The target is the OmpA-like domain of outer membrane protein A from Shigella flexneri.

Target sequence: VQTKHFTLKSDVLFNFNKATLKPEGQAALDQLYSQLSNLDPKDGSVVVLGYTDRIGSDAYNQGLSERRAQSVVDYLISKGIPADKISARGMGESNPVTGNTCDNVKQRAALIDCLAPDRRVEIEVKGIK

Starting antibody Fv, with its heavy and light chains each numbered sequentially: VH: QVQLVQSGAEVKKPGASVKVSCKAFGYTSTSSNMHWVRQAPGQGLEWVGWIAPKKDYTNYAQKFQGRVTMTRDTSISTAYMELSRLRSDDTAVYYCARGRFFRNSLYIWGQGTMVTVSS VL: DIQMTQSPSSVSASVGDRVTIACRASESIGNNLNWYQQRPGKAPQLLIYAYSKRPSGVPSRFSGSGSGTDFTLTINSLQPEDFATYYCQQNNWKHYTFGGGTKLEIK

A model of the two together, with the target as the first chain:
Amino acid sequence: VQTKHFTLKSDVLFNFNKATLKPEGQAALDQLYSQLSNLDPKDGSVVVLGYTDRIGSDAYNQGLSERRAQSVVDYLISKGIPADKISARGMGESNPVTGNTCDNVKQRAALIDCLAPDRRVEIEVKGIK
Amino acid sequence: QVQLVQSGAEVKKPGASVKVSCKAFGYTSTSSNMHWVRQAPGQGLEWVGWIAPKKDYTNYAQKFQGRVTMTRDTSISTAYMELSRLRSDDTAVYYCARGRFFRNSLYIWGQGTMVTVSS
Amino acid sequence: DIQMTQSPSSVSASVGDRVTIACRASESIGNNLNWYQQRPGKAPQLLIYAYSKRPSGVPSRFSGSGSGTDFTLTINSLQPEDFATYYCQQNNWKHYTFGGGTKLEIK
């Protein structure tokens, strides 16, 4: 079993508070699909995990992250990834990449910029040769 | 290895429907989308669509939306393509084909099913 | 949908010749281009995937090149079994499309 991980910035994929893919988001996913098309496993699975930063309520962030992950899944299915082998999961604001490094940032605009790495979609691909 | 075997030739009148079957034999036959491609006599290849291996997810070429239905029966490893409201220009050989898991480069093809639509 | 234009529509050549066949996409498809060979009365067979990669069992005289919108299939030192029709196909955009085909005939 081989496992590969991909991370895509949500700001590339989506407009603020939206789950509809932007054109440059589609282009980024086209590049990822091209990399997946080079793989030749007999079987496998794909899990798309949506993440937000900590700004906003837990419930709102959970919902947004789920809808964003599903938008990515739907796009990859449309490219030809088998629907039975790909799934979406919203993770809300959990597992922040920034940890506590933005804790002392007081200005809201600077905080939003500091937390950018937490706003992401992670894609885990498992293949069986 | 994997082999795809299709149902036999069909002769239909305009306005009828046809349902072509494609049975998969061999290891790992359900891990990728099943594609359908047709070829009118003396003409090129035309992609009709695909169906997911186990879920009811389909993707049809725009030309066939509303006339084609792809289904499958996983218990017998068989995919189906039904084309309705047949016209004479639907006369073609219909192929099923598939790739590997991520790759939809069609490396396994059925033998083809001739469907003739004539009055 | 993405249009795939193949040229030439036919070519005559002799055993031992080198032949090139062109395929142009109406917009960029990245590396997601396939080539198929179809002998008369037979189902197509995959010849090249991911624009330049050969599946196991395809002879090395077949090679693919190009990128983006412009792609080429090259057949070196033609053999008698290579006289067939060749199709390109994009699998980048969700509605896959084929080129019109190139018939390779013996001179």
């Amino acid at each position: 079993v081989q496992t590969k991980h991909f991370t895509l910035k949500s700001d590339v994929l989506f407009n603020f508070n939206k789950a509809t893919l932007k054109p440059e988001g589609q282009a980024a996913l086209d590049q990822l699909y091209s990399q997946l098309s080079n793989l030749d496993p007999k079987d496998g699975s794909v899990v798309v995990l949506g993440y937000t930063d900590r700004i906003g309520s837990d419930a709102y962030n959970q919902g947004l992250s789920e809808r964003r992950a599903q938008s990515v899944v739907d796009y990859l299915i449309s490219k030809g990834i088998p629907a039975d082998k790909i799934s979406a999961r919203g993770m809300g604001e959990s597992n922040p990449v920034t940890g506590n490094t933005c804790d002392n940032v007081k200005q809201r605009a600077a905080l939003i910029d500091c937390l950018a790495p937490d706003r992401r979609v992670e894609i885990e691909v498992k293949g069986i040769k | 290895q994997v082999q795809l075997v299709q149902s036999g030739a069909e002769v239909k009148k305009p306005g009828a429907s046809v349902k072509v079957s494609c049975k998969a034999f061999g290891y790992t036959s359900t891990s990728s989308n099943m594609h359908w491609v047709r070829q009118a006599p003396g003409q090129g290849l035309e992609w009709v669509g695909w169906i997911a291996p186990k879920k009811d997810y389909t993707n049809y070429a725009q030309k066939f939306q509303g006339r084609v239905t792809m289904t499958r029966d996983t218990s017998i490893s068989t995919a189906y393509m039904e084309l309705s409201r047949l016209r004479s220009d639907d006369t073609a050989v219909y192929y099923c084909a598939r790739g590997r898991f991520f790759r939809n480069s069609l490396y396994i093809w059925g033998q083809g099913t001739m469907v003739t639509v004539s009055s | 949908d993405i249009q795939m234009t193949q040229s030439p529509s036919s070519v005559s050549a002799s055993v031992g010749d080198r032949v090139t066949i062109a395929c142009r996409a109406s917009e960029s498809i990245g590396n997601n281009l396939n080539w198929y060979q179809q002998r008369p009365g037979k189902a197509p067979q995959l010849l090249i995937y991911a624009y330049s990669k050969r599946p196991s069992g395809v002879p090395s005289r077949f090679s693919g090149s190009g990128s983006g919108t412009d792609f080429t299939l090259t057949i070196n030192s033609l053999q008698p079994e290579d006289f067939a029709t060749y199709y390109c196909q994009q699998n980048n955009w969700k509605h896959y499309t084929f080129g019109g085909g190139t018939k390779l005939e013996i001179k």

All structures and binding outcomes here are computed predictions, not laboratory measurements.

Heavy A52 grazes target A83 and D84, while heavy F101 lies against target P41, D43, G44, S45, P82 and K85. What does heavy A52H/F101K do to the starting design, our template?

The modelled interface deteriorates severely, and the template stays. No reliable pose emerges, so the new contacts are unknown. Crowding at heavy 52 or a charge in place of the ring at heavy 101 could each be responsible.

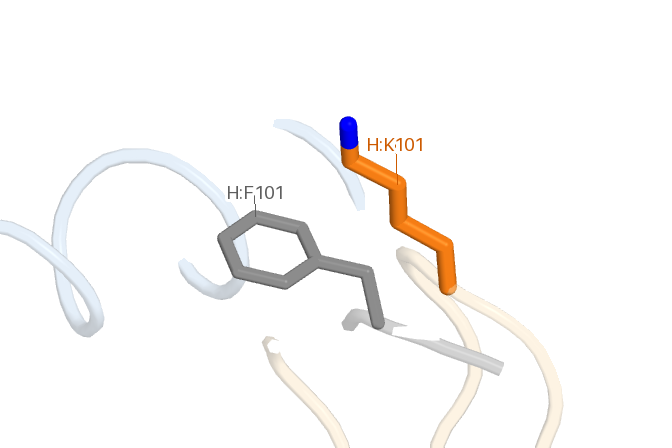
Heavy F101K, with the old binder overlaid on the new pose and no target residue near enough to draw; close-ups show old side chains gray, new ones orange and target residues blue. In every panel, a dashed line is a polar contact in that particular model; only those that persist from model to model count as bonds in the text.

Heavy S32 brushes target P82, heavy F101 covers the patch around target G44, and light N92 makes a backbone hydrogen bond to target K79. How does heavy S32L/F101L with light N92F compare?

It is probably inferior by the score and is not kept. Heavy L101 holds target D43, G44, P82 and K85 but releases P41 and S45, while heavy L32 and light F92 hardly reach the target. Thinner packing may matter, though no single mutation can be blamed.

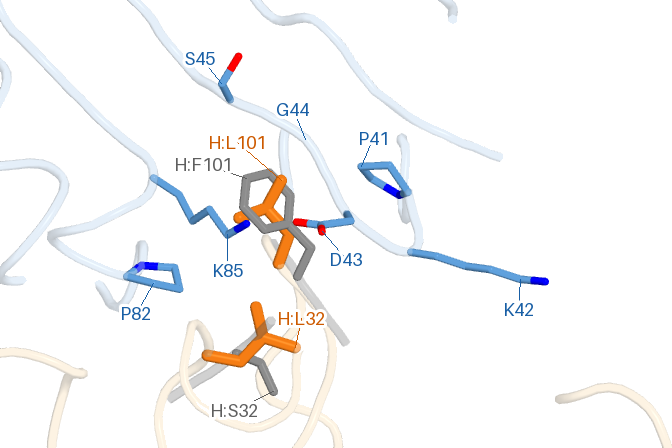
Heavy S32L/F101L with target P41, D43, G44, S45, P82 and K85.

Heavy S31, in CDR-H1, only skims target K42, D43 and P82. What comes of heavy S31Y?

Predicted binding is about the same, and the template stands. The tyrosine finds no lasting contact, which suggests that its ring has little to work with at this edge of the interface.

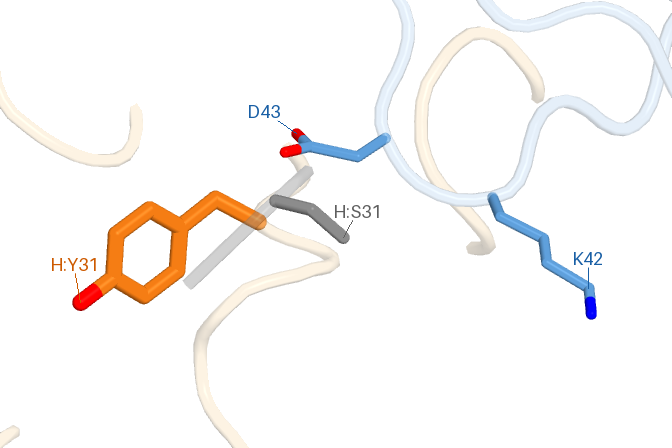
Heavy S31Y beside target K42 and D43.

In CDR-H2, heavy P53 rests on target P82 and D84, and heavy K55 on A83 and D84, with a backbone hydrogen bond to the latter. Light K94 leans on target S78. What follows from heavy P53A/K55G with light K94P?

This round is predicted to weaken binding greatly and is discarded. The complex has no dependable pose. Every mutation adds or removes a proline or glycine, so altered loop shapes are a plausible cause.

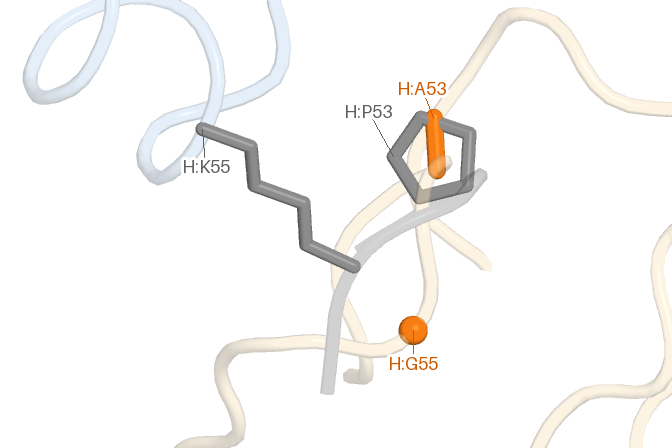
Heavy P53A/K55G, with the old binder overlaid on the new pose and no target residue within drawing range.

Heavy K55 contacts target A83 and D84, heavy R103 in CDR-H3 forms a salt bridge with target D40, and light N92 bonds to target K79. What about heavy K55G/R103S with light N92F?

The score is essentially level, so the template remains. Heavy G55 loses touch with the target. Heavy S103 trades the salt bridge for packing on target S37 and a backbone hydrogen bond to Y33, while light F92 keeps the K79 bond and adds target D30. Gains and losses may cancel.

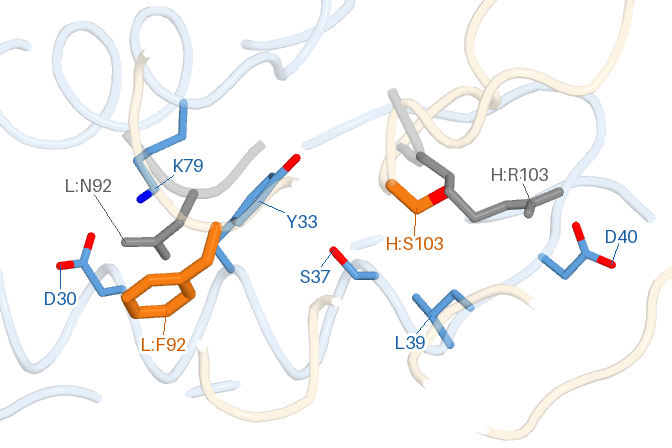
Heavy R103S and light N92F with target D30, Y33, S37, D40 and K79.

Heavy N33, in CDR-H1, hydrogen-bonds to the backbone of target G80, and heavy F101 spans the surface around target G44 and P82. How does heavy N33I/F101Y fare?

It is far inferior by the score and is dropped, with no trustworthy pose to inspect. Isoleucine cannot make asparagine's side-chain hydrogen bond, and tyrosine brings a hydroxyl that needs room and a partner. Either could explain the result.

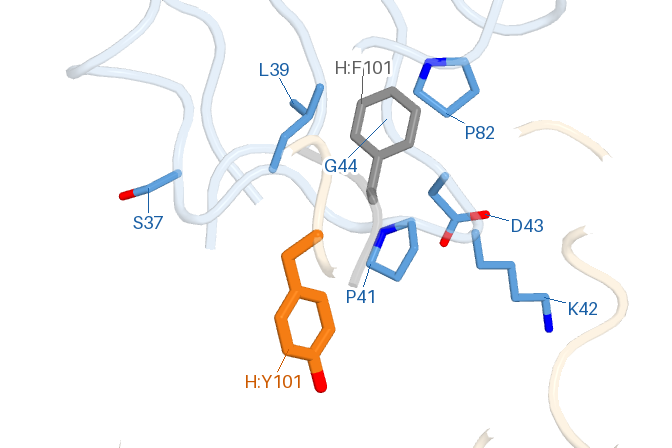
Heavy F101Y with target S37, L39, P41, K42, D43, G44 and P82.

Heavy A52 sits in CDR-H2, just within reach of target A83 and D84. What does heavy A52R do alone?

Binding is predicted to weaken sharply, and alanine stays. No convincing pose is found. With histidine also present in a poor variant, this position seems to have room only for a small side chain.

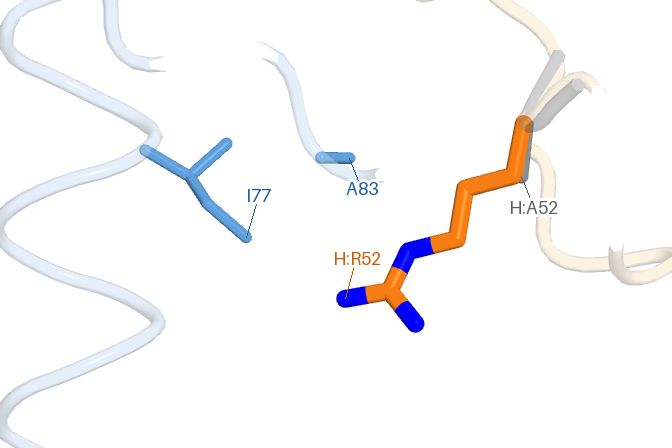
Heavy A52R near target I77 and A83, with the old binder overlaid on the new pose.

Next door, heavy P53 presses against target P82 and D84. What is the effect of heavy P53K?

The modelled interface deteriorates drastically, leaving no credible pose, and proline is retained. Its compact, rigid ring may shape CDR-H2 to fit this target loop, which would also agree with the round containing heavy P53A.

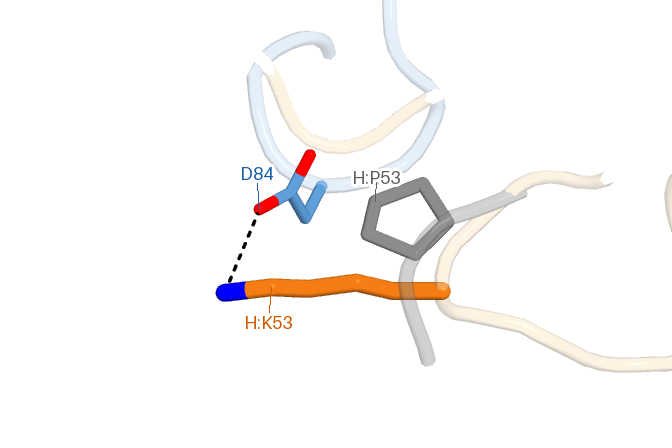
Heavy P53K near target D84, with the old binder overlaid on the new pose.

Light N92, in CDR-L3, meets target K79 through a backbone hydrogen bond. What happens with light N92F by itself?

It is predicted to strengthen binding, and this design becomes the template. The bond survives, as it needs no particular side chain, and the phenylalanine now lies against D30 on a target helix. That added surface is the likely benefit. In earlier rounds, the accompanying mutations may have masked it.

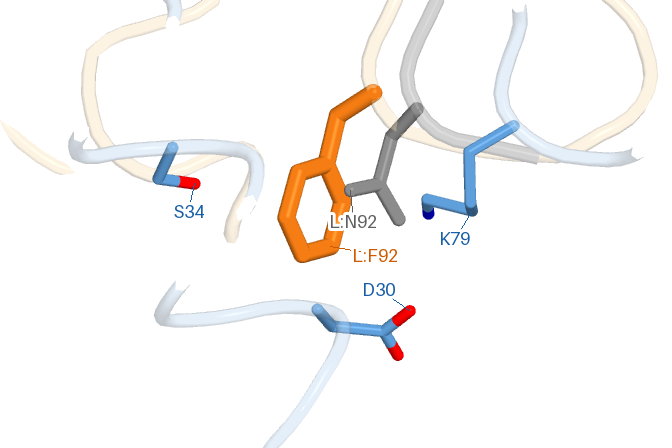
Light N92F with target D30, S34 and K79.

In this template, heavy F101 covers the same patch, and heavy R103 pairs with target D40 while hydrogen-bonding to the backbone of L39. Where does heavy F101Q/R103H lead?

The modelled interface probably deteriorates, and the pair is set aside. Heavy Q101 bonds to the backbone of target G44 but packs only against D43 and G44. Heavy H103 touches target S37 and lacks the salt bridge. The new polar bond may not repay the lost charge pairing and nonpolar cover of target P41 and P82.

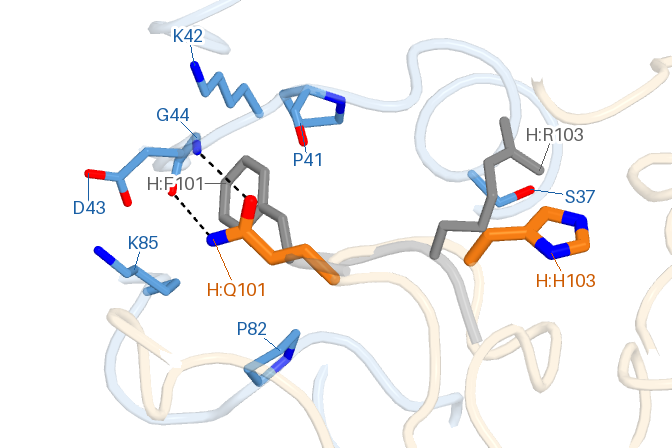
Heavy F101Q/R103H with target S37, P41, D43, G44, P82 and K85.

Starting again from heavy F101 on the patch around target G44 and heavy R103 on target L39 and D40, what does heavy F101L/R103S give?

This design is superior by the score, and both mutations enter the template. Heavy L101 sits on target P41, D43 and G44. Heavy S103 meets target S37 and hydrogen-bonds to D40 through both backbone and side chain. Nearby, heavy R100 gains packing on target D40, and heavy F102 on V46. Smaller neighbours may let heavy F102 settle better. Each mutation has appeared before without a net gain, so the benefit seems to depend on context.

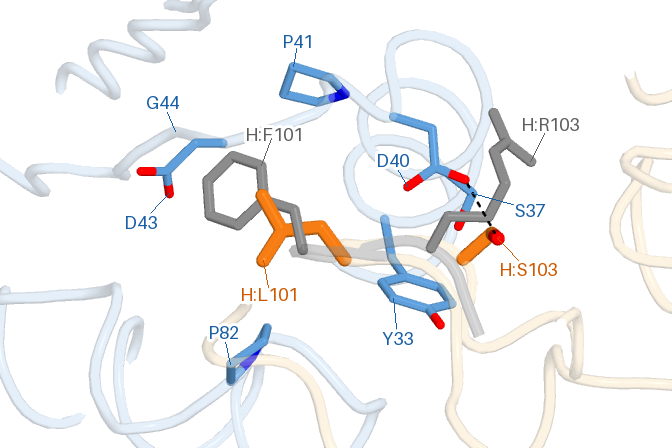
Heavy F101L/R103S with target Y33, S37, D40, P41, D43, G44 and P82.

Between them, heavy F102 nestles among target L36, P41, V46, I81 and V125, with backbone hydrogen bonds to Y33 and D40. How does heavy F102T compare?

A large weakening of binding is predicted, so phenylalanine stays. Threonine still reaches target L36, P41 and I81, keeps the Y33 bond and bonds to the backbones of L36 and D40, but it misses V46 and V125. Polar bonds apparently cannot substitute for filling this hydrophobic pocket.

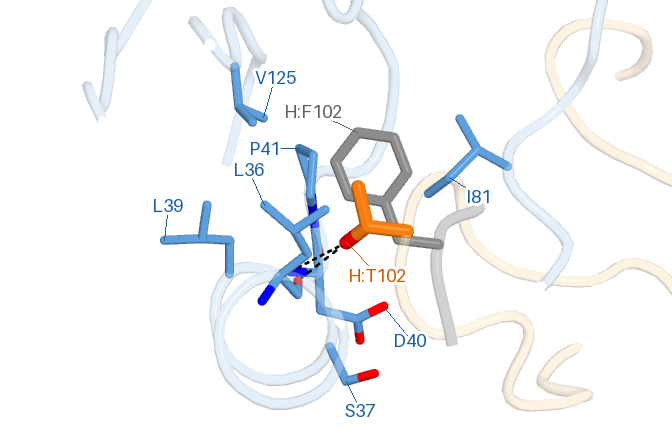
Heavy F102T with target L36, D40, P41, I81 and V125.

In CDR-L1, light G30 has no stable contact and light N32 hydrogen-bonds to target S34 and S37. In CDR-L3, light W93 grazes target D30 and K79. What results from light G30L/N32V/W93N?

The modelled interface improves, and all three join the template. Light L30 lies on target D30 and Q31, with a backbone hydrogen bond to S34, and light V32 rests on target Y33 and S34. Light N93 only brushes target K79. A backbone bond to target Y33 appears at light N91 and disappears at heavy F102. Fuller coverage of the helix is a likely reason, although the mutations' shares cannot be separated.

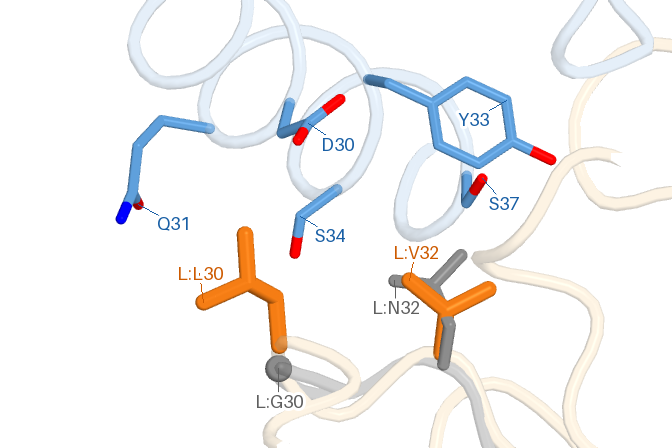
Light G30L/N32V with target D30, Q31, Y33, S34 and S37.

Light L30 now engages target D30, Q31 and S34. What does light L30Y change?

The variant is probably inferior by the score, and leucine remains. Tyrosine lies against target Q31 and S34 but gives up D30 and the backbone hydrogen bond. A flat ring may follow this helix less closely than a branched side chain.

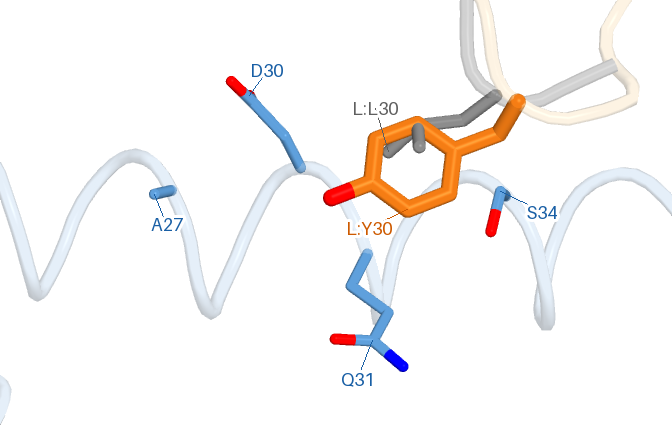
Light L30Y with target A27, D30, Q31 and S34.

In the current template, heavy S103 simply rests against target S37. How does heavy S103Y turn out?

It is predicted to weaken binding and is not adopted. Tyrosine still touches only target S37, while heavy F102 loses target L36 and heavy R100 loses its bond to the backbone of target D40. Bulk here may displace CDR-H3, consistent with serine replacing arginine in a favorable pair.

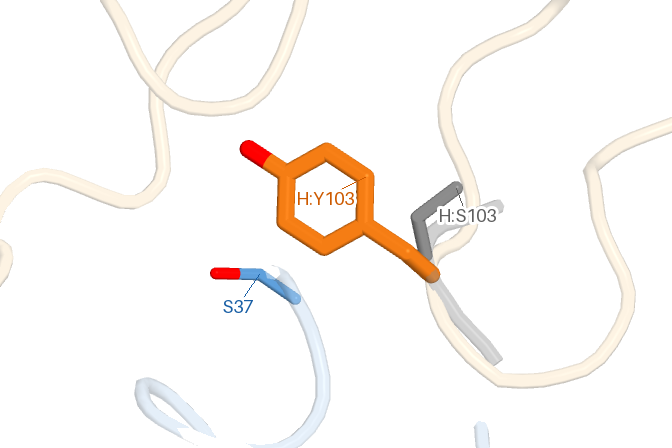
Heavy S103Y beside target S37.

Heavy S32 scarcely meets target P82, and heavy D56 in CDR-H2 has no persistent contact. What does heavy S32L/D56R bring?

Predicted binding hardly changes, and the template is kept. Leucine remains at the fringe of target P82, and arginine finds no steady partner. Both positions seem peripheral, so heavy S32L offers no clear explanation for the probable decline in the second round.

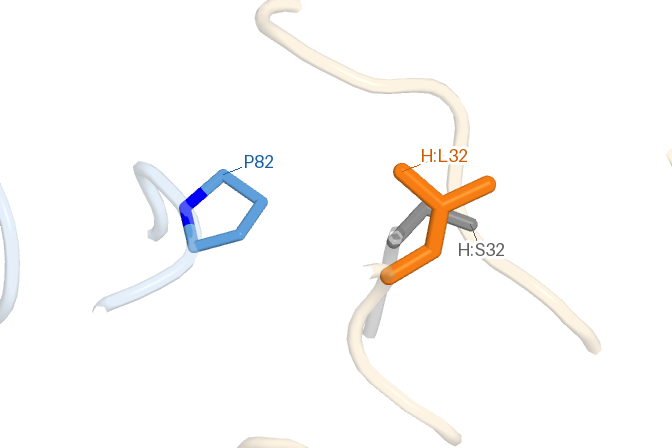
Heavy S32L beside target P82.

The best design carries heavy F101L/R103S and light G30L/N32V/N92F/W93N. It is far superior to the start by the score, and its interface is predicted with confidence.

Final sequence: VH: QVQLVQSGAEVKKPGASVKVSCKAFGYTSTSSNMHWVRQAPGQGLEWVGWIAPKKDYTNYAQKFQGRVTMTRDTSISTAYMELSRLRSDDTAVYYCARGRLFSNSLYIWGQGTMVTVSS VL: DIQMTQSPSSVSASVGDRVTIACRASESILNVLNWYQQRPGKAPQLLIYAYSKRPSGVPSRFSGSGSGTDFTLTINSLQPEDFATYYCQQNFNKHYTFGGGTKLEIK

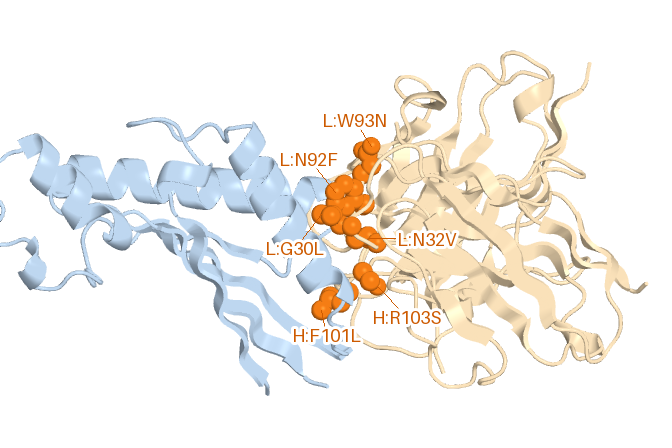
The whole final complex, with the target pale blue, the binder pale orange and side chains that differ from the start as orange spheres.

For this target, the predictions favor a large hydrophobic anchor at heavy 102, where phenylalanine fills the pocket of target L36, P41, V46, I81 and V125. Beside it, they favor a nonpolar leucine at heavy 101 together with a small serine at heavy 103, while heavy R100 supplies a salt bridge to target D40. Along the target helix from D30 to S34, they favor nonpolar packing from light F92 and, as introduced together, light L30 and V32.

Around the target loop from G80 to D84, the favored designs keep a small heavy A52 and a rigid heavy P53. They also retain hydrogen bonds from heavy N33 and N104 to the backbone of target G80, and from light Y96 to that of K79. The predictions argue against long or bulky residues at heavy 52 and 53, a small polar residue at heavy 102 and tyrosine at heavy 103. Less certainly, they disfavor tyrosine at light 30 and polar or charged groups at heavy 101, the latter seen only alongside other mutations.